Side-chain changes in a minibinder against a Chitinophagaceae thiamine-binding protein domain

The site posed a problem of mixed chemistry: a binder had to cover exposed aromatic rings, prolines and aliphatic side chains while accommodating the polar groups among them. This surface belonged to a thiamine-binding protein domain-containing protein from Chitinophagaceae, and a 90-residue minibinder faced it with its second and third helices. Every structure and binding outcome described here was computed, not measured.

Target sequence: MNHPYIVSAAIQLVPILPGNRHPYQWIDEVIEIIKAEGFRCVVGPFSTSFDADYKSVMNLIDKINQYLLSGSCPEWLLNVQIQVRSGADITSSEKTDKHQ

Starting binder: SQEERRQLIIEIIRMILDILRVLAPKLGDRDFMEEYLKDQAELMIREFRKLLRQFENMGGDPEEFNRLYLEFVQLDQAFDTFMFVYRRAQ

Folding the sequences together gives this model.
Amino acid sequence: MNHPYIVSAAIQLVPILPGNRHPYQWIDEVIEIIKAEGFRCVVGPFSTSFDADYKSVMNLIDKINQYLLSGSCPEWLLNVQIQVRSGADITSSEKTDKHQ
Amino acid sequence: SQEERRQLIIEIIRMILDILRVLAPKLGDRDFMEEYLKDQAELMIREFRKLLRQFENMGGDPEEFNRLYLEFVQLDQAFDTFMFVYRRAQ
Repeated sequence: MNHPYIVSAAIQLVPILPGNRHPYQWIDEVIEIIKAEGFRCVVGPFSTSFDADYKSVMNLIDKINQYLLSGSCPEWLLNVQIQVRSGADITSSEKTDKHQ
Repeated sequence: SQEERRQLIIEIIRMILDILRVLAPKLGDRDFMEEYLKDQAELMIREFRKLLRQFENMGGDPEEFNRLYLEFVQLDQAFDTFMFVYRRAQ
């Protein structure tokens, strides 16, 4: 990957078959995994957005799926949006600061 | 044109709200998944109402339109995901 810039990402966990857990228990744990990365992040009503380098985004996606597999979540959908600016950084604050 | 796109998005949001208002009362609290879906539907109704008002009240600034459009894309994705899960739960 030759994009050395910050990207703006958003992740939504959607448990399809949550097993014996409430869907929000899975979602809350995933939000904590995202927050533990230490990125600038905002927990929204449906997704958690954050700013990070591309490799860190990919590593985080892998961590989330590994958590769900190890916890035996029967089925989920992981929605990932990545907004990229060719040749430059982009951050969630450029898109949202005026609305906080 | 931007104004034509704004009006189309307003119509889409109103249609989504009509759908959610029909579906949310049908969701009870009989299991964890139904509780979650009801909460999600109610939350989406609130967020789409906020966004509708923003599109209705915006001026002609292209940067404001682009910002609201990105918010619309995110909420629309949440709605599409909700519908997928809702149908699966039927």

Each trial changed the running best, initially the starting binder. Trial 1 made Y36G in the second helix, where the tyrosine had rested against target P23, Y24 and I27. The design ranked far lower. It could not be placed reliably on the target, probably because glycine left that hydrophobic patch uncovered and may also have loosened the helix.

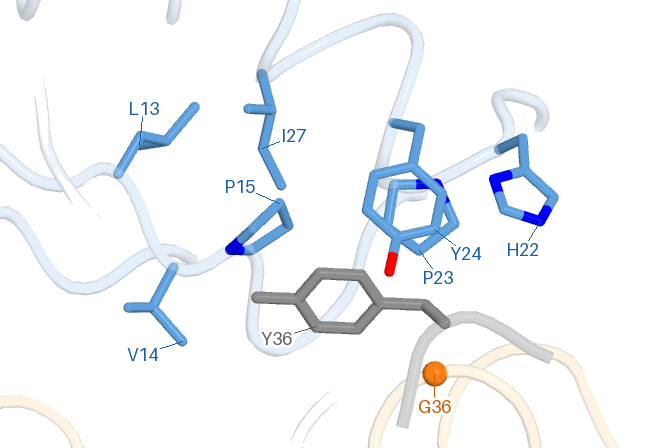
Y36G beside target P23, Y24 and I27, with the old side chain in gray, the new one in orange and target residues in blue. Each close-up shows one of several predicted models, with close polar atoms joined by dashes; only those that persist from model to model count as bonds in the text.

Trial 2, D39R, replaced an aspartate that lay against target Y24 and hydrogen-bonded to it. The predicted effect was neutral. Arginine kept the packing without the bond, suggesting that this bond mattered little. A separate contact between binder R67 and target H99 also disappeared.

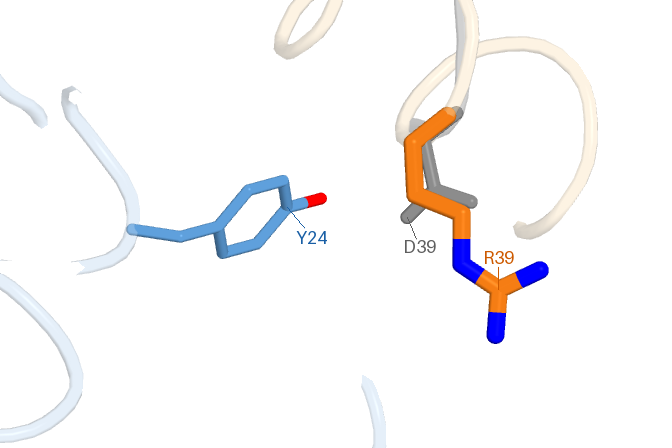
D39R beside target Y24.

Trial 3 combined F32Q and M33I, where the phenylalanine had touched target R21 and H22 and the methionine target P18. The modelled interaction got weaker. I33 still reached P18, but Q32 held only H22, and binder R67 again left target H99. Losing the ring may have reduced coverage of this loop, although neither change was tested alone.

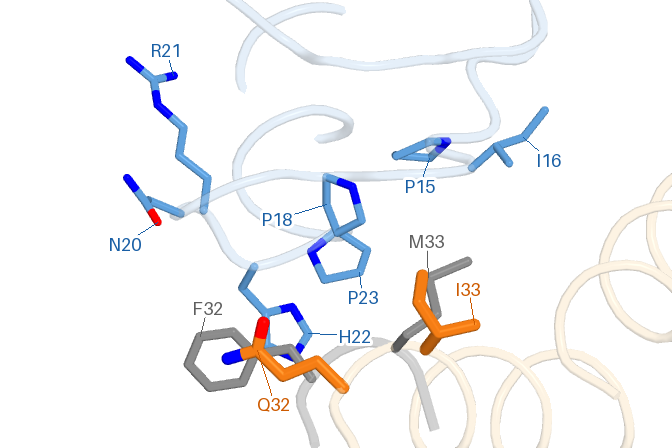
F32Q and M33I near target P18, R21 and H22.

In trial 4, F84M exchanged a third-helix ring that sat against target I16. The ranking hardly moved. Methionine met I16 too, so a flexible hydrophobic chain seemed an adequate substitute. The contact of binder R67 with target H99 was lost here as well.

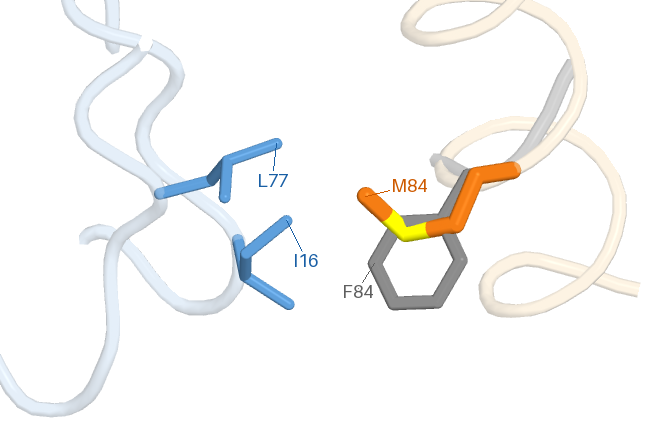
F84M with target I16 and L77.

Trial 5 made Q74T, at a glutamine that only grazed target Q81. The modelled interaction stayed about as strong. Threonine formed a hydrogen bond to Q81, which perhaps did no more than replace bonds to water.

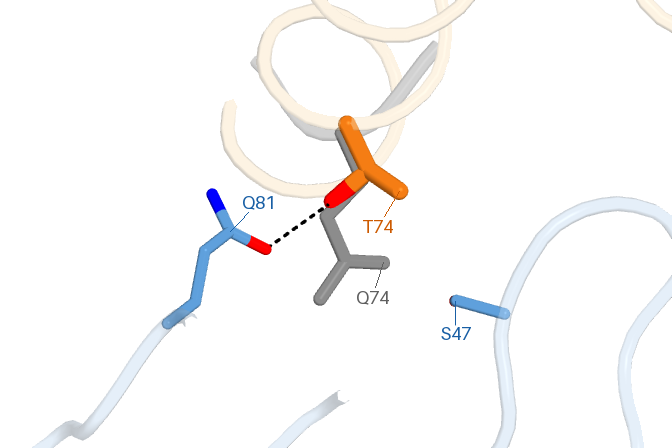
Q74T near target S47 and Q81.

Trial 6 paired Q74E, at that same glutamine by target Q81, with F84Y, at the ring on target I16. The pair was computed to be favorable, and both changes entered the running best. E74 still only brushed Q81 and Y84 still lay on I16, so the contacts did not explain the gain, and neither change could be given the credit.

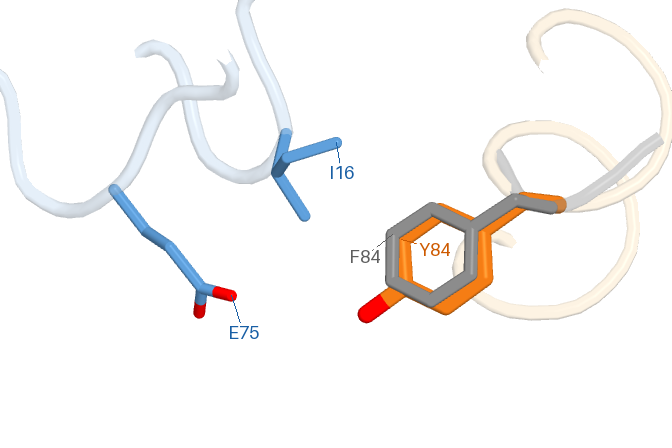
F84Y with target I16 and E75.

In trial 7, Q40F replaced a second-helix glutamine that hydrogen-bonded to target Y24 and leaned on target F46. The predicted effect was strongly negative. No dependable bound arrangement emerged. Phenylalanine cannot make the amide's hydrogen bond, and its rigid ring may have crowded the target's aromatic side chains.

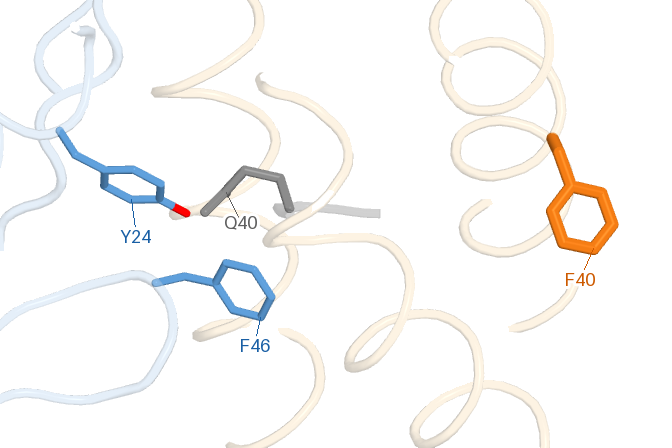
Q40F laid onto the earlier design's pose, with target Y24 and F46.

Trial 8, F32Y, added a hydroxyl to the ring that met target R21 and H22. The design ranked about level with the running best. Tyrosine kept the same partners, suggesting that the ring made the contact and the hydroxyl added little.

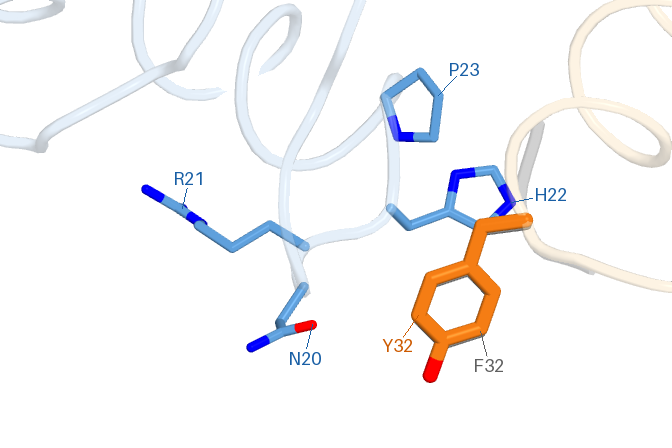
F32Y beside target N20, R21, H22 and P23.

Trial 9 brought together Y36W, at the tyrosine on target P23, Y24 and I27, and L75I, at a leucine on target F46. The modelled interaction got much weaker. Both new residues kept the old partners, W36 also reached target V14, and binder E74 bonded to target S47, while binder Q40 lost F46. The larger indole or the β-branched isoleucine may have disturbed the fit, but their effects could not be separated.

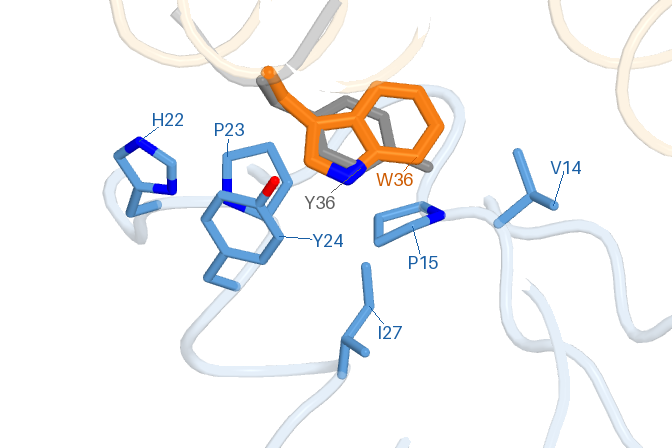
Y36W among target V14, P23, Y24 and I27.

Trial 10 made L43F, where the leucine had covered target P45 and F46. This was computed to be unfavorable. Phenylalanine touched the same residues and binder M33 gained target P23, but binder Q40 lost F46 and binder E47 lost both P45 and F46. The ring appeared to take up room at its neighbours' expense.

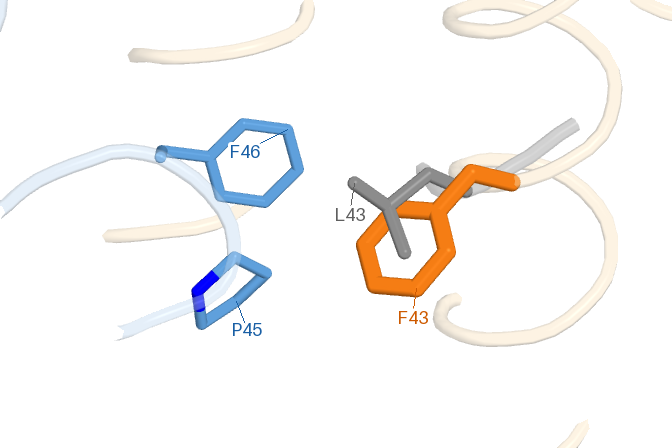
L43F with target P45 and F46.

In trial 11, T81S removed a methyl group from a threonine that touched target V14 and hydrogen-bonded to target N79. The design ranked higher and became the running best. Serine preserved both interactions. Elsewhere, binder M33 met target P23, binder E74 bonded to target S47, and binder Q77 settled against N79. The smaller side chain may have let the helix sit more comfortably on the target's strands.

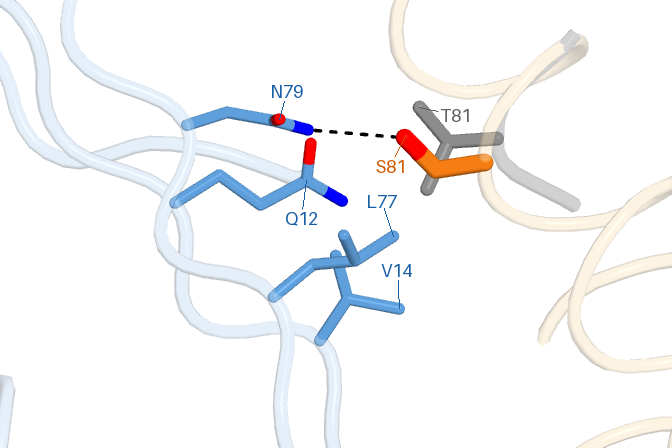
T81S near target Q12, V14, L77 and N79.

Trial 12, Y36R, returned to the tyrosine lying over target P23, Y24 and I27. The change was computed to be strongly unfavorable. Arginine reached the same residues, but binder F32 lost target R21 and binder Q40 lost its bond to Y24. A flexible, charged chain was probably a poor substitute for a ring on this largely nonpolar patch.

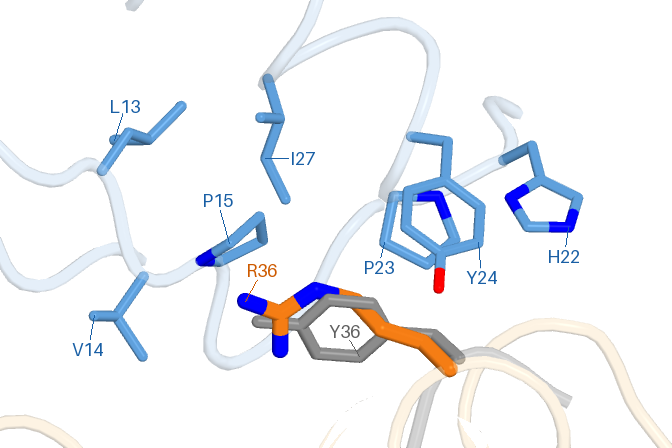
Y36R among target P23, Y24 and I27.

Trial 13 made E74M, replacing the glutamate now hydrogen-bonded to target S47. The prediction was essentially unchanged, and E74 stayed. Methionine only skimmed target A10, S47, S49 and Q81, which suggested that the hydrogen bond was dispensable.

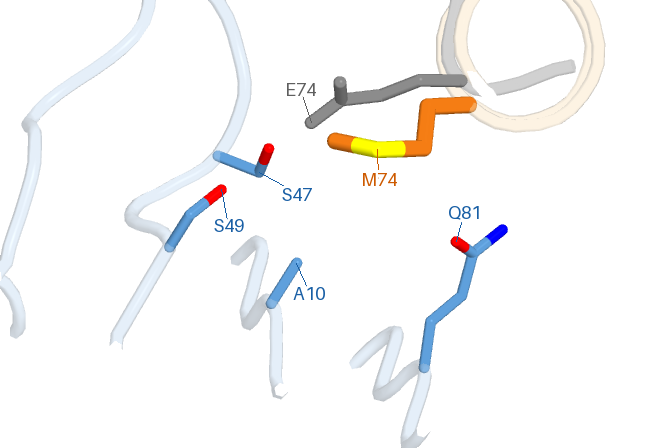
E74M near target A10, S47, S49 and Q81.

Trial 14 combined Q40R and V73I. The glutamine had bonded to target Y24 and touched target F46, while the valine lay just within reach of target Q81. The design ranked lower. R40 kept those interactions, added packing against Y24 and bonded to the backbone of target P45, whereas I73 made no lasting contact. Confining a large charged group may have cost more than it gained, though V73I could also have contributed.

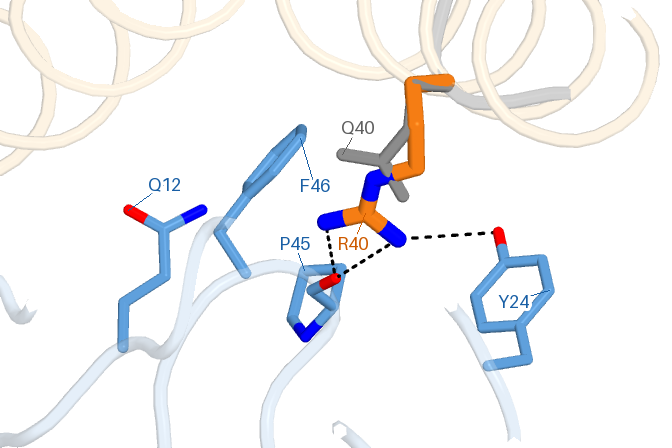
Q40R with target Y24, P45 and F46.

In trial 15, E47P replaced a second-helix glutamate that lay along target P45 and F46. The predicted effect was negative. Proline had no consistent contact with the target, and binder L43 lost P45. Because proline lacks a backbone amide hydrogen, it probably distorted the helix as well as shortening the side chain's reach.

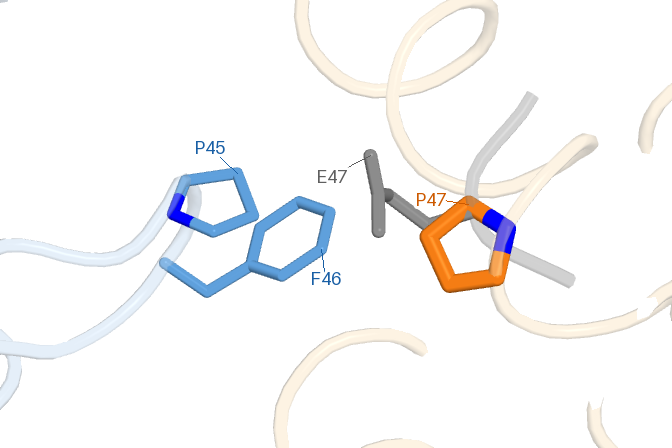
E47P beside target P45 and F46.

Trial 16 made L75Y, at the third-helix leucine resting on target F46. The modelled interaction got stronger, and the change was kept. Tyrosine covered target P45 as well as F46, although binder Q40 lost its contact with F46. Aromatic rings pack well against proline and against each other, which may have outweighed that loss.

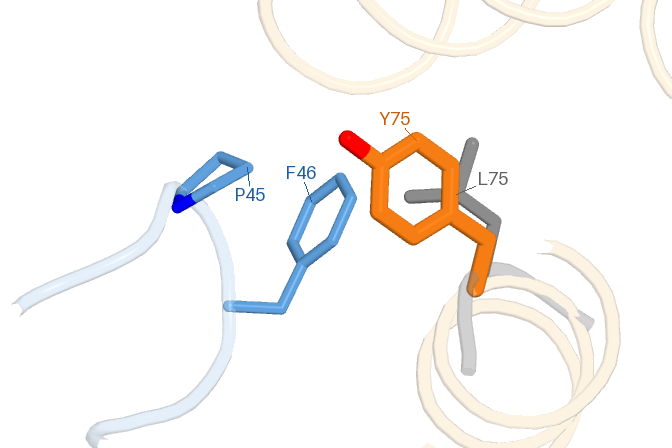
L75Y with target P45 and F46.

The best design overall carried Q74E, L75Y, T81S and F84Y. It ranked far higher than the starting binder, and its interface was predicted with confidence.

Final binder: SQEERRQLIIEIIRMILDILRVLAPKLGDRDFMEEYLKDQAELMIREFRKLLRQFENMGGDPEEFNRLYLEFVEYDQAFDSFMYVYRRAQ

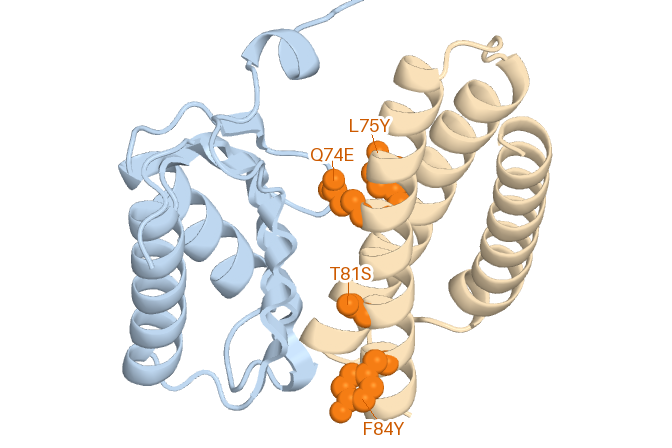
The whole final complex, with the target in pale blue, the binder in pale orange and the side chains that differ from the start as orange spheres.

The predictions favored a binder that covered two target patches, one formed by P23, Y24 and I27 and the other by P45 and F46. On the first, they preferred tyrosine at binder position 36, with glutamine at 40 hydrogen-bonding to target Y24. On the second, they preferred leucine at binder position 43, a helix-compatible residue such as glutamate at 47, and tyrosine at 75. A small serine at binder position 81 suited target V14 and N79. Other binder positions were more tolerant: phenylalanine or tyrosine served at 32, a ring or methionine at 84, and the hydrogen bonds from 39 and 74 appeared optional.

The changes to avoid, by these predictions, were glycine or arginine at binder position 36, phenylalanine at 40 or 43, and proline at 47. The pairs F32Q with M33I, Y36W with L75I, and Q40R with V73I were also unfavorable, with the individual changes unresolved. Extra contacts alone were a poor guide to predicted affinity, which seemed to depend more on how well a side chain's size and polarity fitted its surroundings.